Side-chain changes in an antibody Fv designed against a phosphopantetheine-binding protein

The target is a phosphopantetheine-binding protein from Streptomyces sp. MUSC 14.

Target sequence: MNWDKRFEELLREYLPFLGADVPLEDDTDLRVSGLDSLGAVELLGSLEGAYGIHFVDDVLTLDTFATPAALWQTMTRLQQKKAA

Starting Fv, with heavy (HC) and light (LC) chains each numbered sequentially: VH: EVQLAESGGGLVQPGGSLRLSCAASGFTLNSYSSHWVRQVTGNGLEWVSTISRGGIIFYSDSVKGRFTVSRENAKNALFLQINGLRAGDTAVYYCARGLGPSSSGMELWGRGTLVTVSS VL: DIQMTQSPSSLSASLGDRVTITCRASQTNTFPLNWYQQKPGKAPKLLIYGASRLQIGVPSRFSGSGSGTDFTLTISSLQPEDFATYYCQQQGLFIPDTFGQGTRLEIK

Structure prediction before any mutation:
């Protein structure tokens, strides 16, 4: 999955256990990489600001925050709905 | 010297209020998450509240509606307004700082301030 | 709400023993998990964060492991200064922070 550089920079800020030289993969486990409840809330705010989207309640699930691919797919859907 | 120092504890009657303070030195408080944790004497730790680096606030269900966290960046201080106090709120109250700017593990703790609710 | 149950609630062990303390979550959304040490009259001290990562300044005889609902703290060779109460804490997504009830470690 090809997310942009800004998504990766924002996400890595909340993954303190993922080394800077370790690639962010589609299936990287975000919680094992250090994403916790506080980090997730701040990440949401940063993504909403950067991409002009709003995370509605039904996308705020454990699956959405499991991997970078899952989070990016959710963001893409939210951006498409806004554009429509 | 990196420190947190709590103050404002004391003896209060049921239904009373206190304002707890936590002064930070050696670092900028709003660069980290900040937490309140309490401990009944001889018992375990209970998370009370968290304020994120960005100012988002969470409360435990046991204190929602009675406790209010605030952070005053100019004073480099965290506050906990505790209202409607009950016997079950008797505890040592700690403030704590998160581990690094992007993690909430509680690395730095103050010494605590005792709140006693007389019955 | 998530319940974090520590086992045992207390134990006594001899110097040099290998000690294992467990923390069991009532649900699987309990990661990251942290471990704290608290000595009488003192504030808690962070030992382990992210289930297995050793905090700076903590002796290497301490280690953490686990995933899902089952987590362990291990002291490989018990020292006199390890007399303390140990707490686990979960910081899982979309749930309140929760501490385990504590495990009191006494040295024979």

All structures and binding effects described here are computed predictions, and none has been measured.

(1) LC F31W + LC L93M comes out ahead of the starting design in the prediction and becomes the baseline. Where phenylalanine reached only target R31 and V32, the larger LC W31 lies against target R31, L35, D36, S37, A40, L62 and F65. LC M93 gives up the leucine's contacts with target R31, L35 and D36 and rests on T61, L62 and F65. The pair seems to cover this partly hydrophobic surface better, although the variant cannot separate their contributions.

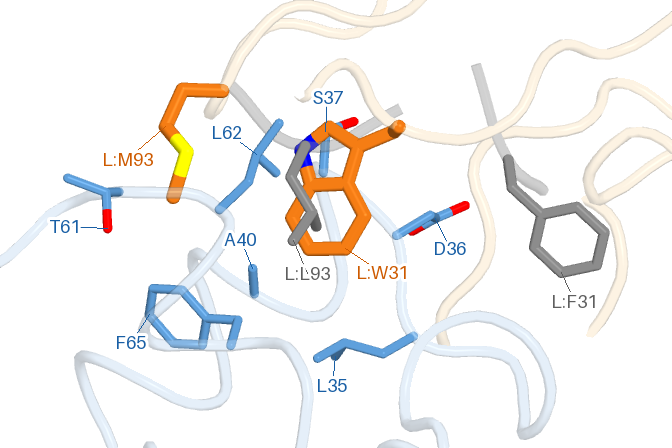
LC F31W + LC L93M near target L35, D36, L62 and F65, with old side chains in gray, new ones in orange and target residues in blue. Throughout, dashed lines are the polar contacts of just the one model drawn; the text follows the consensus of the predictions, so the two can differ.

(2) HC G54L scores above the baseline and is carried forward. The backbone hydrogen bond to target E42 persists, while the leucine and neighboring HC I56 now both press against that glutamate. The added carbon atoms probably help enclose an acid that already has polar partners.

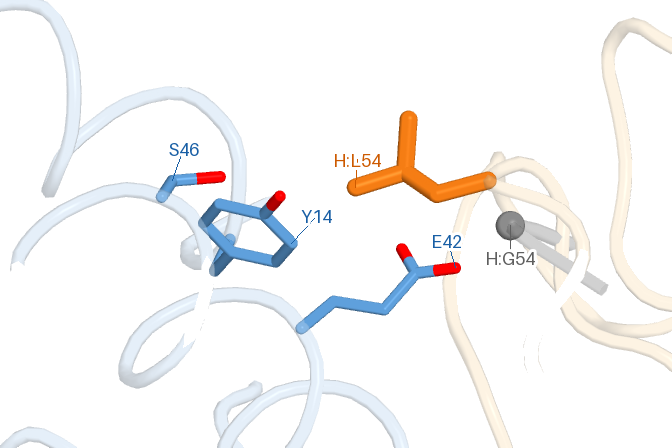
HC G54L beside target Y14, E42 and S46.

(3) With HC S102K + LC Q91F, the design falls far behind in the prediction. The lysine reaches target E13 and Y14 but loses the serine's hydrogen bond to E42. The phenylalanine still meets target S37, yet cannot reproduce the glutamine's hydrogen bonds to its backbone and side chain. Either loss of polar pairing could be responsible.

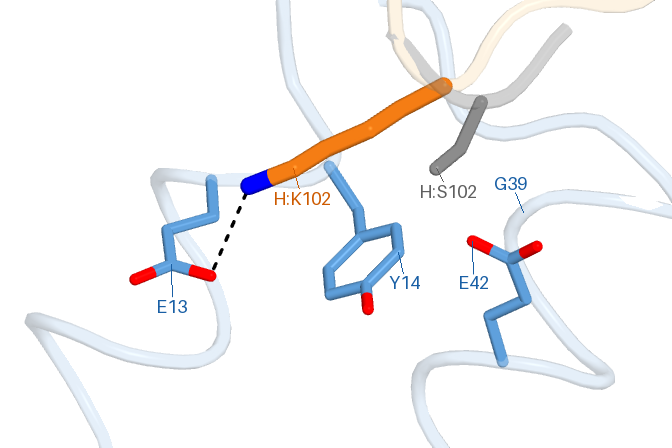
HC S102K with target E13, Y14, G39 and E42.

(4) HC L54A scores below the baseline. Alanine retains both the backbone hydrogen bond and some contact with target E42, but HC I56 no longer rests on that residue. Since leucine outperforms both glycine and alanine, side-chain bulk appears useful here.

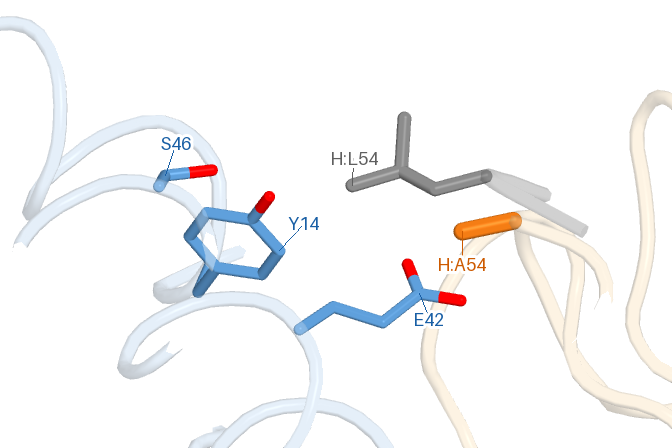
HC L54A near target Y14, E42 and S46.

(5) LC T30S + LC W31F comes out far behind in the prediction. The phenylalanine keeps only target R31 from the broad patch covered by tryptophan, and the serine makes no lasting contact. The binder also shifts, losing hydrogen bonds from CDR-H3, including that of HC S102 to target E42. The smaller ring is the likelier cause, because LC T30 only grazed the target.

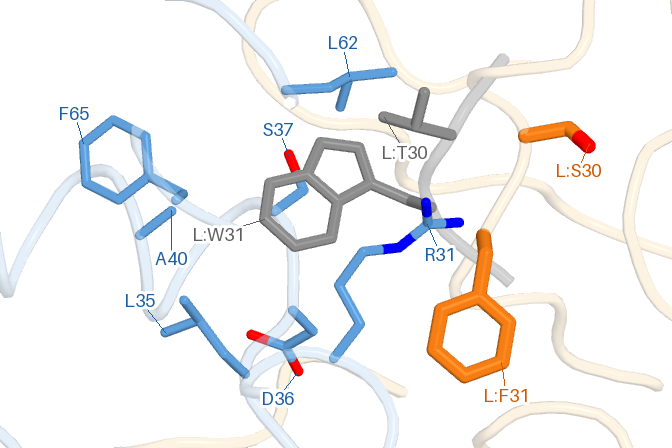
LC T30S + LC W31F with target R31, L35, D36, L62 and F65.

(6) The pair HC S102G + LC R53K scores below the baseline. Glycine forms a main-chain hydrogen bond with target G39 but gives up the serine's contact with Y14 and hydrogen bond to E42. The lysine lies on target F17 as the arginine did, which points tentatively to the missing serine hydroxyl.

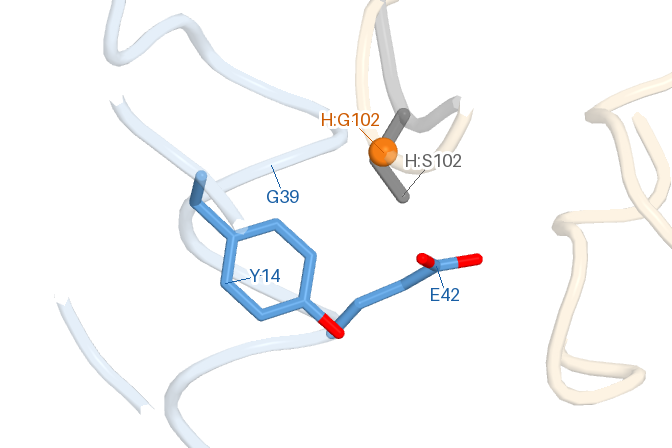
HC S102G beside target Y14, G39 and E42.

(7) HC S104N scores about level with the baseline and is not retained. Like serine, asparagine bonds to target D36 through its backbone and also hydrogen-bonds to S37. Either small polar residue seems able to fill this role.

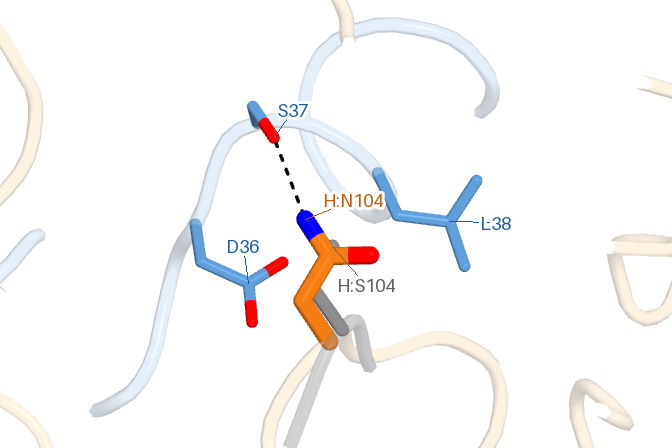
HC S104N with target D36, S37 and L38.

(8) HC R53S leaves the design far behind in the prediction. Arginine forms salt bridges with target E13 and E42 and a hydrogen bond with Y14, whereas serine bonds only to E42. This single mutation suggests that the acidic patch needs a long, positively charged partner, for which a short hydroxyl group is a poor substitute.

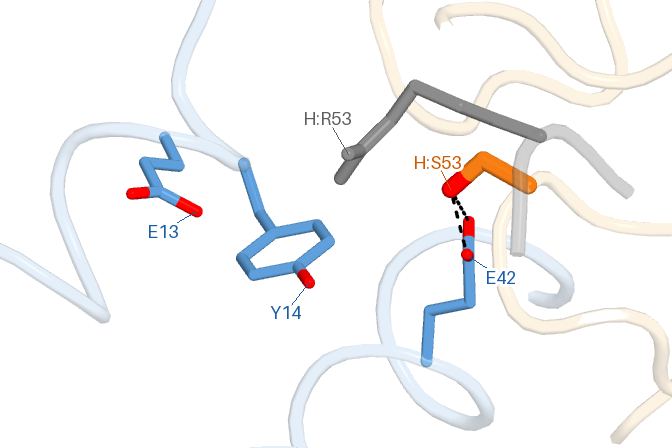
HC R53S facing target E13, Y14 and E42.

(9) HC I56T + HC F58G scores far below the baseline. Glycine removes the ring that covered target L38 and V41, while threonine keeps the isoleucine's contact with V41 but loses E42. Uncovering this hydrophobic face of the helix is a plausible cost, though it cannot be divided between the mutations.

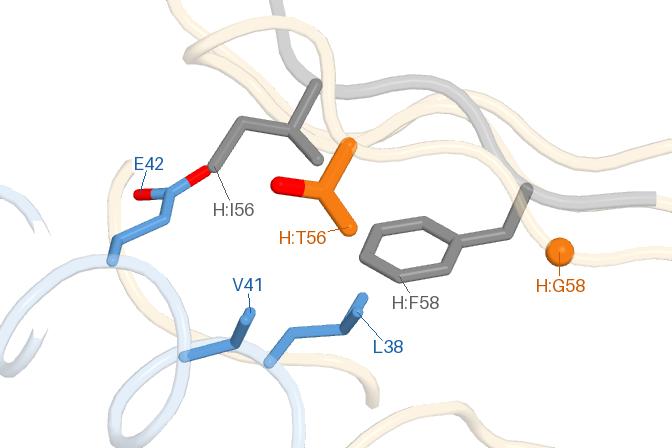
HC I56T + HC F58G near target L38, V41 and E42.

(10) For HC S52N + HC I56T, the prediction puts the variant far behind. Serine sat against target L38 and hydrogen-bonded to E42; asparagine merely brushes V41 and E42, and the threonine has no persistent contact. HC R53 and HC L54 also lose their backbone bonds to target E42, suggesting that the disturbance spreads along CDR-H2.

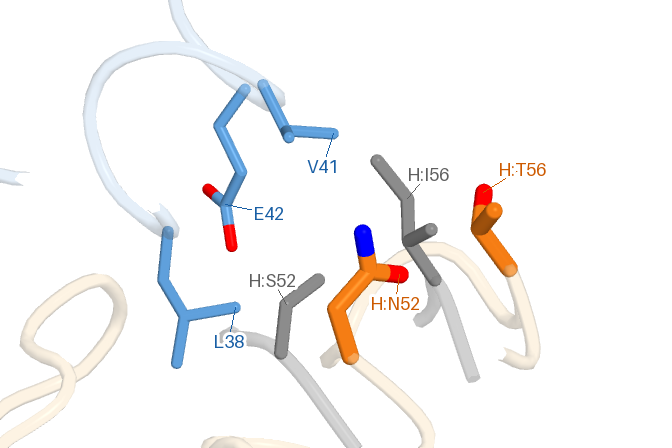
HC S52N + HC I56T with target L38, V41 and E42.

(11) HC S102A + LC F94Y scores below the baseline. Alanine keeps contact with target Y14 and gains a main-chain bond to G39, but loses the hydrogen bond to E42. Tyrosine leaves the phenylalanine's site among target A40, V41, L44, L60 and F65 and only skims D57. Its hydroxyl may be unwelcome in those nonpolar surroundings, although either mutation could contribute.

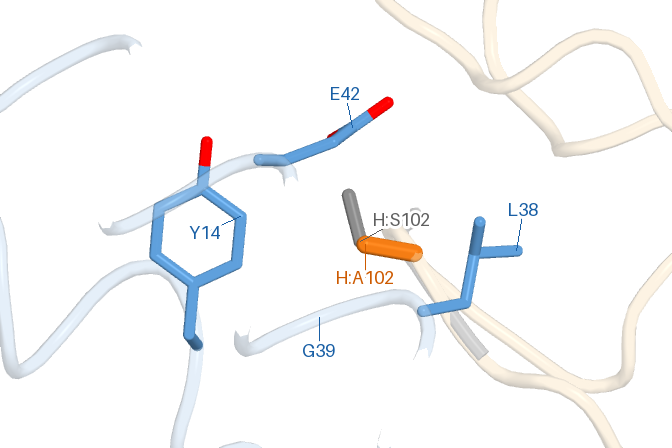
HC S102A near target Y14, L38, G39 and E42.

(12) HC S33W comes out far behind in the prediction. The serine lightly touches target L38, and with tryptophan the complex cannot be modelled reliably. There may be too little room for an indole ring, but no dependable contacts are available to confirm this.

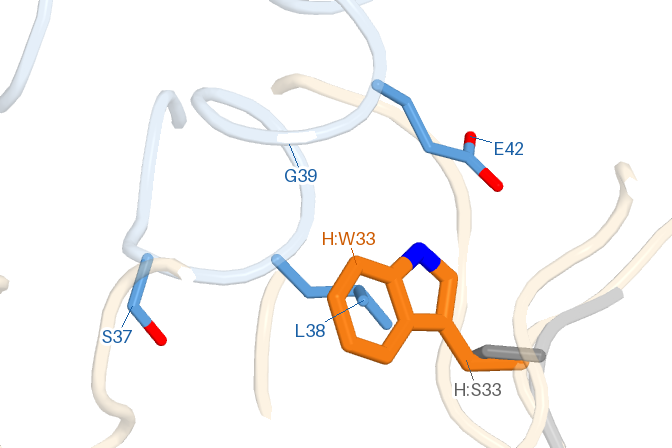
HC S33W superimposed on the baseline pose, with target S37, L38, G39 and E42.

(13) The mutation HC S52R scores far below the baseline. Arginine replaces the serine's hydrogen bond to target E42 with a salt bridge and adds contact with V41. However, HC R53 and HC L54 lose their backbone bonds to target E42, and HC R53 its bond to target Y14, just as in variant 10. A larger residue here apparently disrupts the fit of the loop, outweighing a favorable charge.

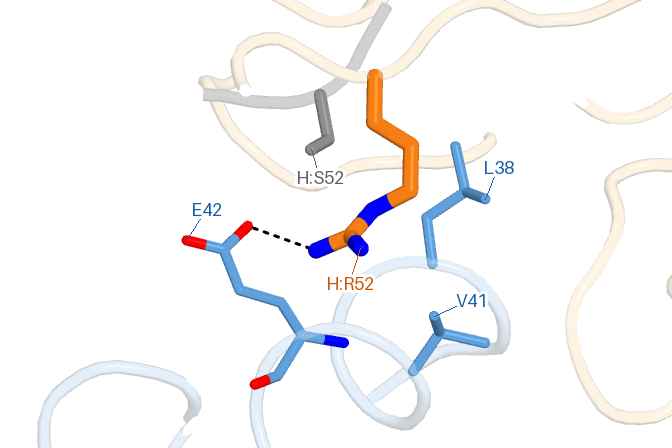
HC S52R beside target L38, V41 and E42.

(14) HC G100P comes out ahead in the prediction and joins the baseline. Neither glycine nor proline makes sustained contact with the target. Next door, HC P101 now meets target Y14, while HC S102 leaves that ring, settles against target E42 and gains a main-chain bond to G39. Proline restricts the backbone and may hold CDR-H3 in a more suitable shape.

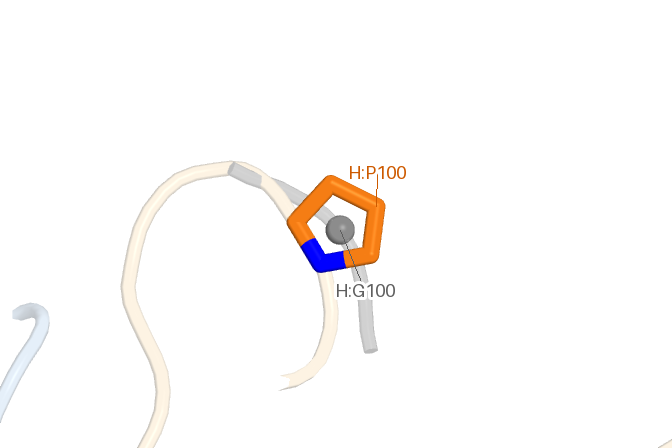
HC G100P, with no target residue near enough to be shown.

(15) With LC T30F, the prediction is essentially unchanged, and the baseline stands. In place of the threonine's glancing contacts, phenylalanine lies on target R31, L62 and F65, and its backbone bonds to R31. LC N29 and LC W31 both lose contact with target L62, so the new ring may largely take over surface that was already covered.

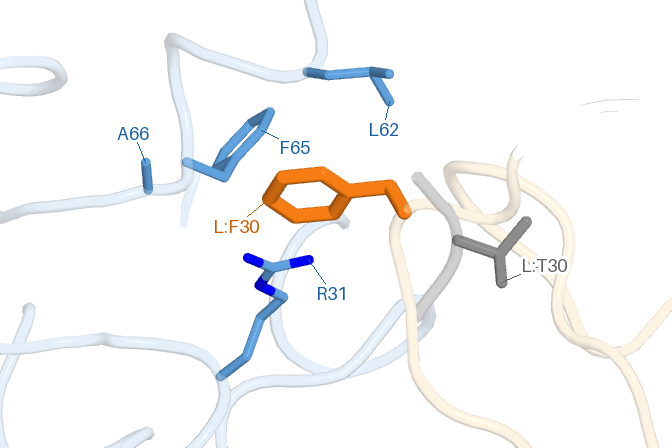
LC T30F with target R31, L62, F65 and A66.

(16) LC T30S scores on a par with the baseline and is not kept. Threonine grazes target R31 and L62, and serine only L62. This tolerance, although seen on a later baseline, supports LC W31F as the main cause of the drop in variant 5.

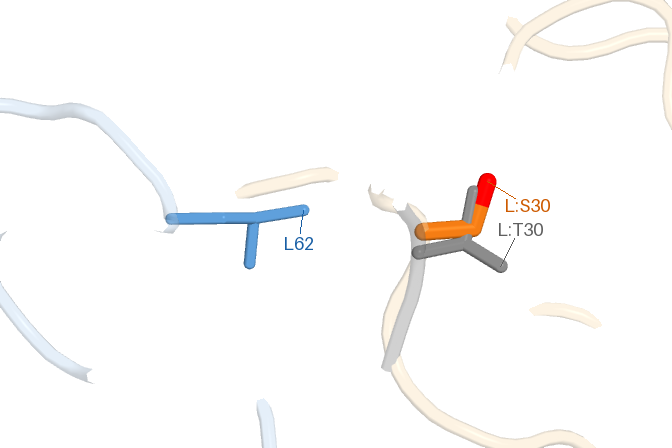
LC T30S beside target L62.

(17) LC T30F + LC I95N scores above the baseline, and both mutations are adopted. The phenylalanine again bonds through its backbone to target R31, now resting on T61 and L62. The asparagine, like the isoleucine before it, only brushes target S37 and L38. Because LC T30F alone made no clear difference, the gain appears to require LC I95N, by itself or in combination, but the contacts do not show why.

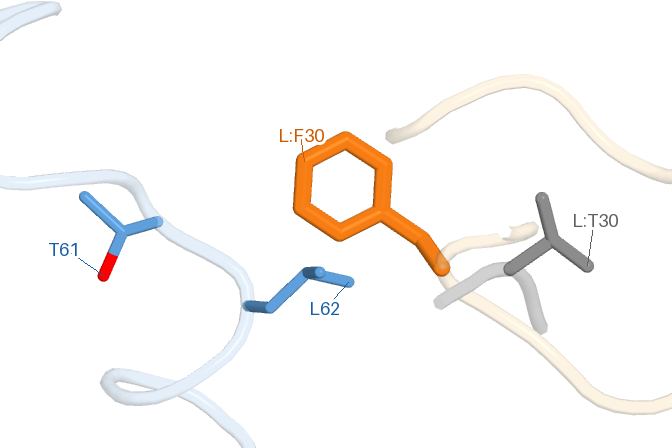
LC T30F near target T61 and L62.

(18) HC G105V + LC G92D comes out about even in the prediction and is not carried forward. Like the glycines they replace, valine scarcely reaches target D36 and aspartate scarcely reaches target S37. Elsewhere, LC M93 gains target S37 and A40 while LC F94 loses target L44, and such rearrangements may cancel out.

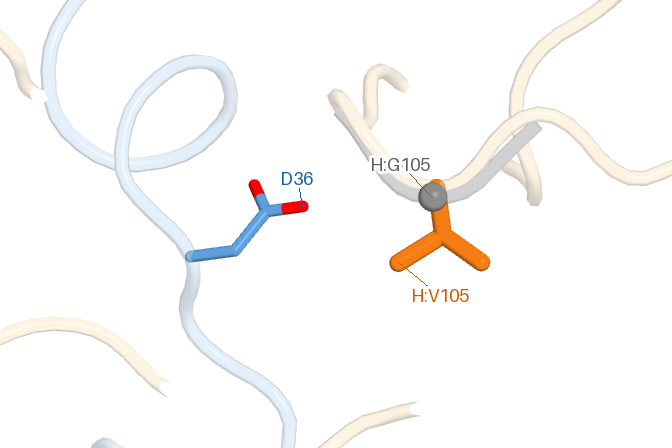
HC G105V beside target D36.

The best design overall is variant 17, which comes out far ahead of the starting Fv in the prediction and has a confidently modelled interface. It carries HC G54L + HC G100P + LC T30F + LC F31W + LC L93M + LC I95N.

Final sequence: VH: EVQLAESGGGLVQPGGSLRLSCAASGFTLNSYSSHWVRQVTGNGLEWVSTISRLGIIFYSDSVKGRFTVSRENAKNALFLQINGLRAGDTAVYYCARGLPPSSSGMELWGRGTLVTVSS VL: DIQMTQSPSSLSASLGDRVTITCRASQTNFWPLNWYQQKPGKAPKLLIYGASRLQIGVPSRFSGSGSGTDFTLTISSLQPEDFATYYCQQQGMFNPDTFGQGTRLEIK

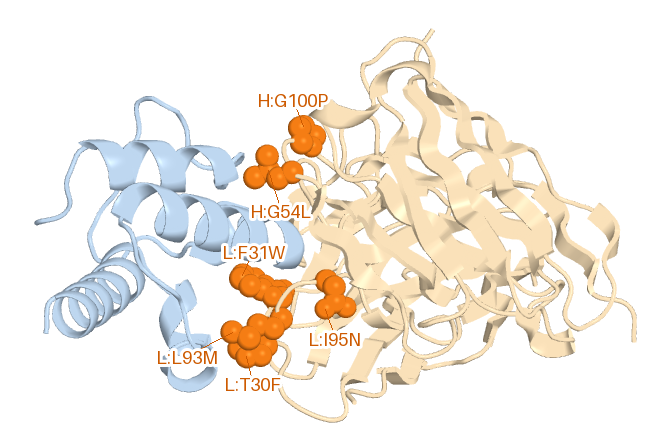
The whole final complex, with the target in pale blue, the binder in pale orange and side chains that differ from the start as orange spheres.

Against this target, the predictions favor a binder that surrounds target E42 with polar partners and covers the hydrophobic surface nearby. In CDR-H2 this means a small hydrogen-bonding HC S52, a long cationic HC R53 spanning target E13 and E42, a bulky HC L54, and nonpolar HC I56 and HC F58 over target L38 and V41. In CDR-H3 they favor a rigid HC P100, probably the hydroxyl of HC S102, and serine or asparagine at HC 104 facing target D36 and S37.

On the light chain, the predictions favor the broad ring of LC W31. Evidence from paired mutations also supports a polar LC Q91 at target S37, nonpolar LC M93 and LC F94 toward target V41, L44, L60 and F65, and LC F30 together with LC N95. They disfavor enlarging HC S52, placing tryptophan at HC 33, removing the charge of HC R53, and shrinking the side chains that cover the target, even when the change brings new contacts.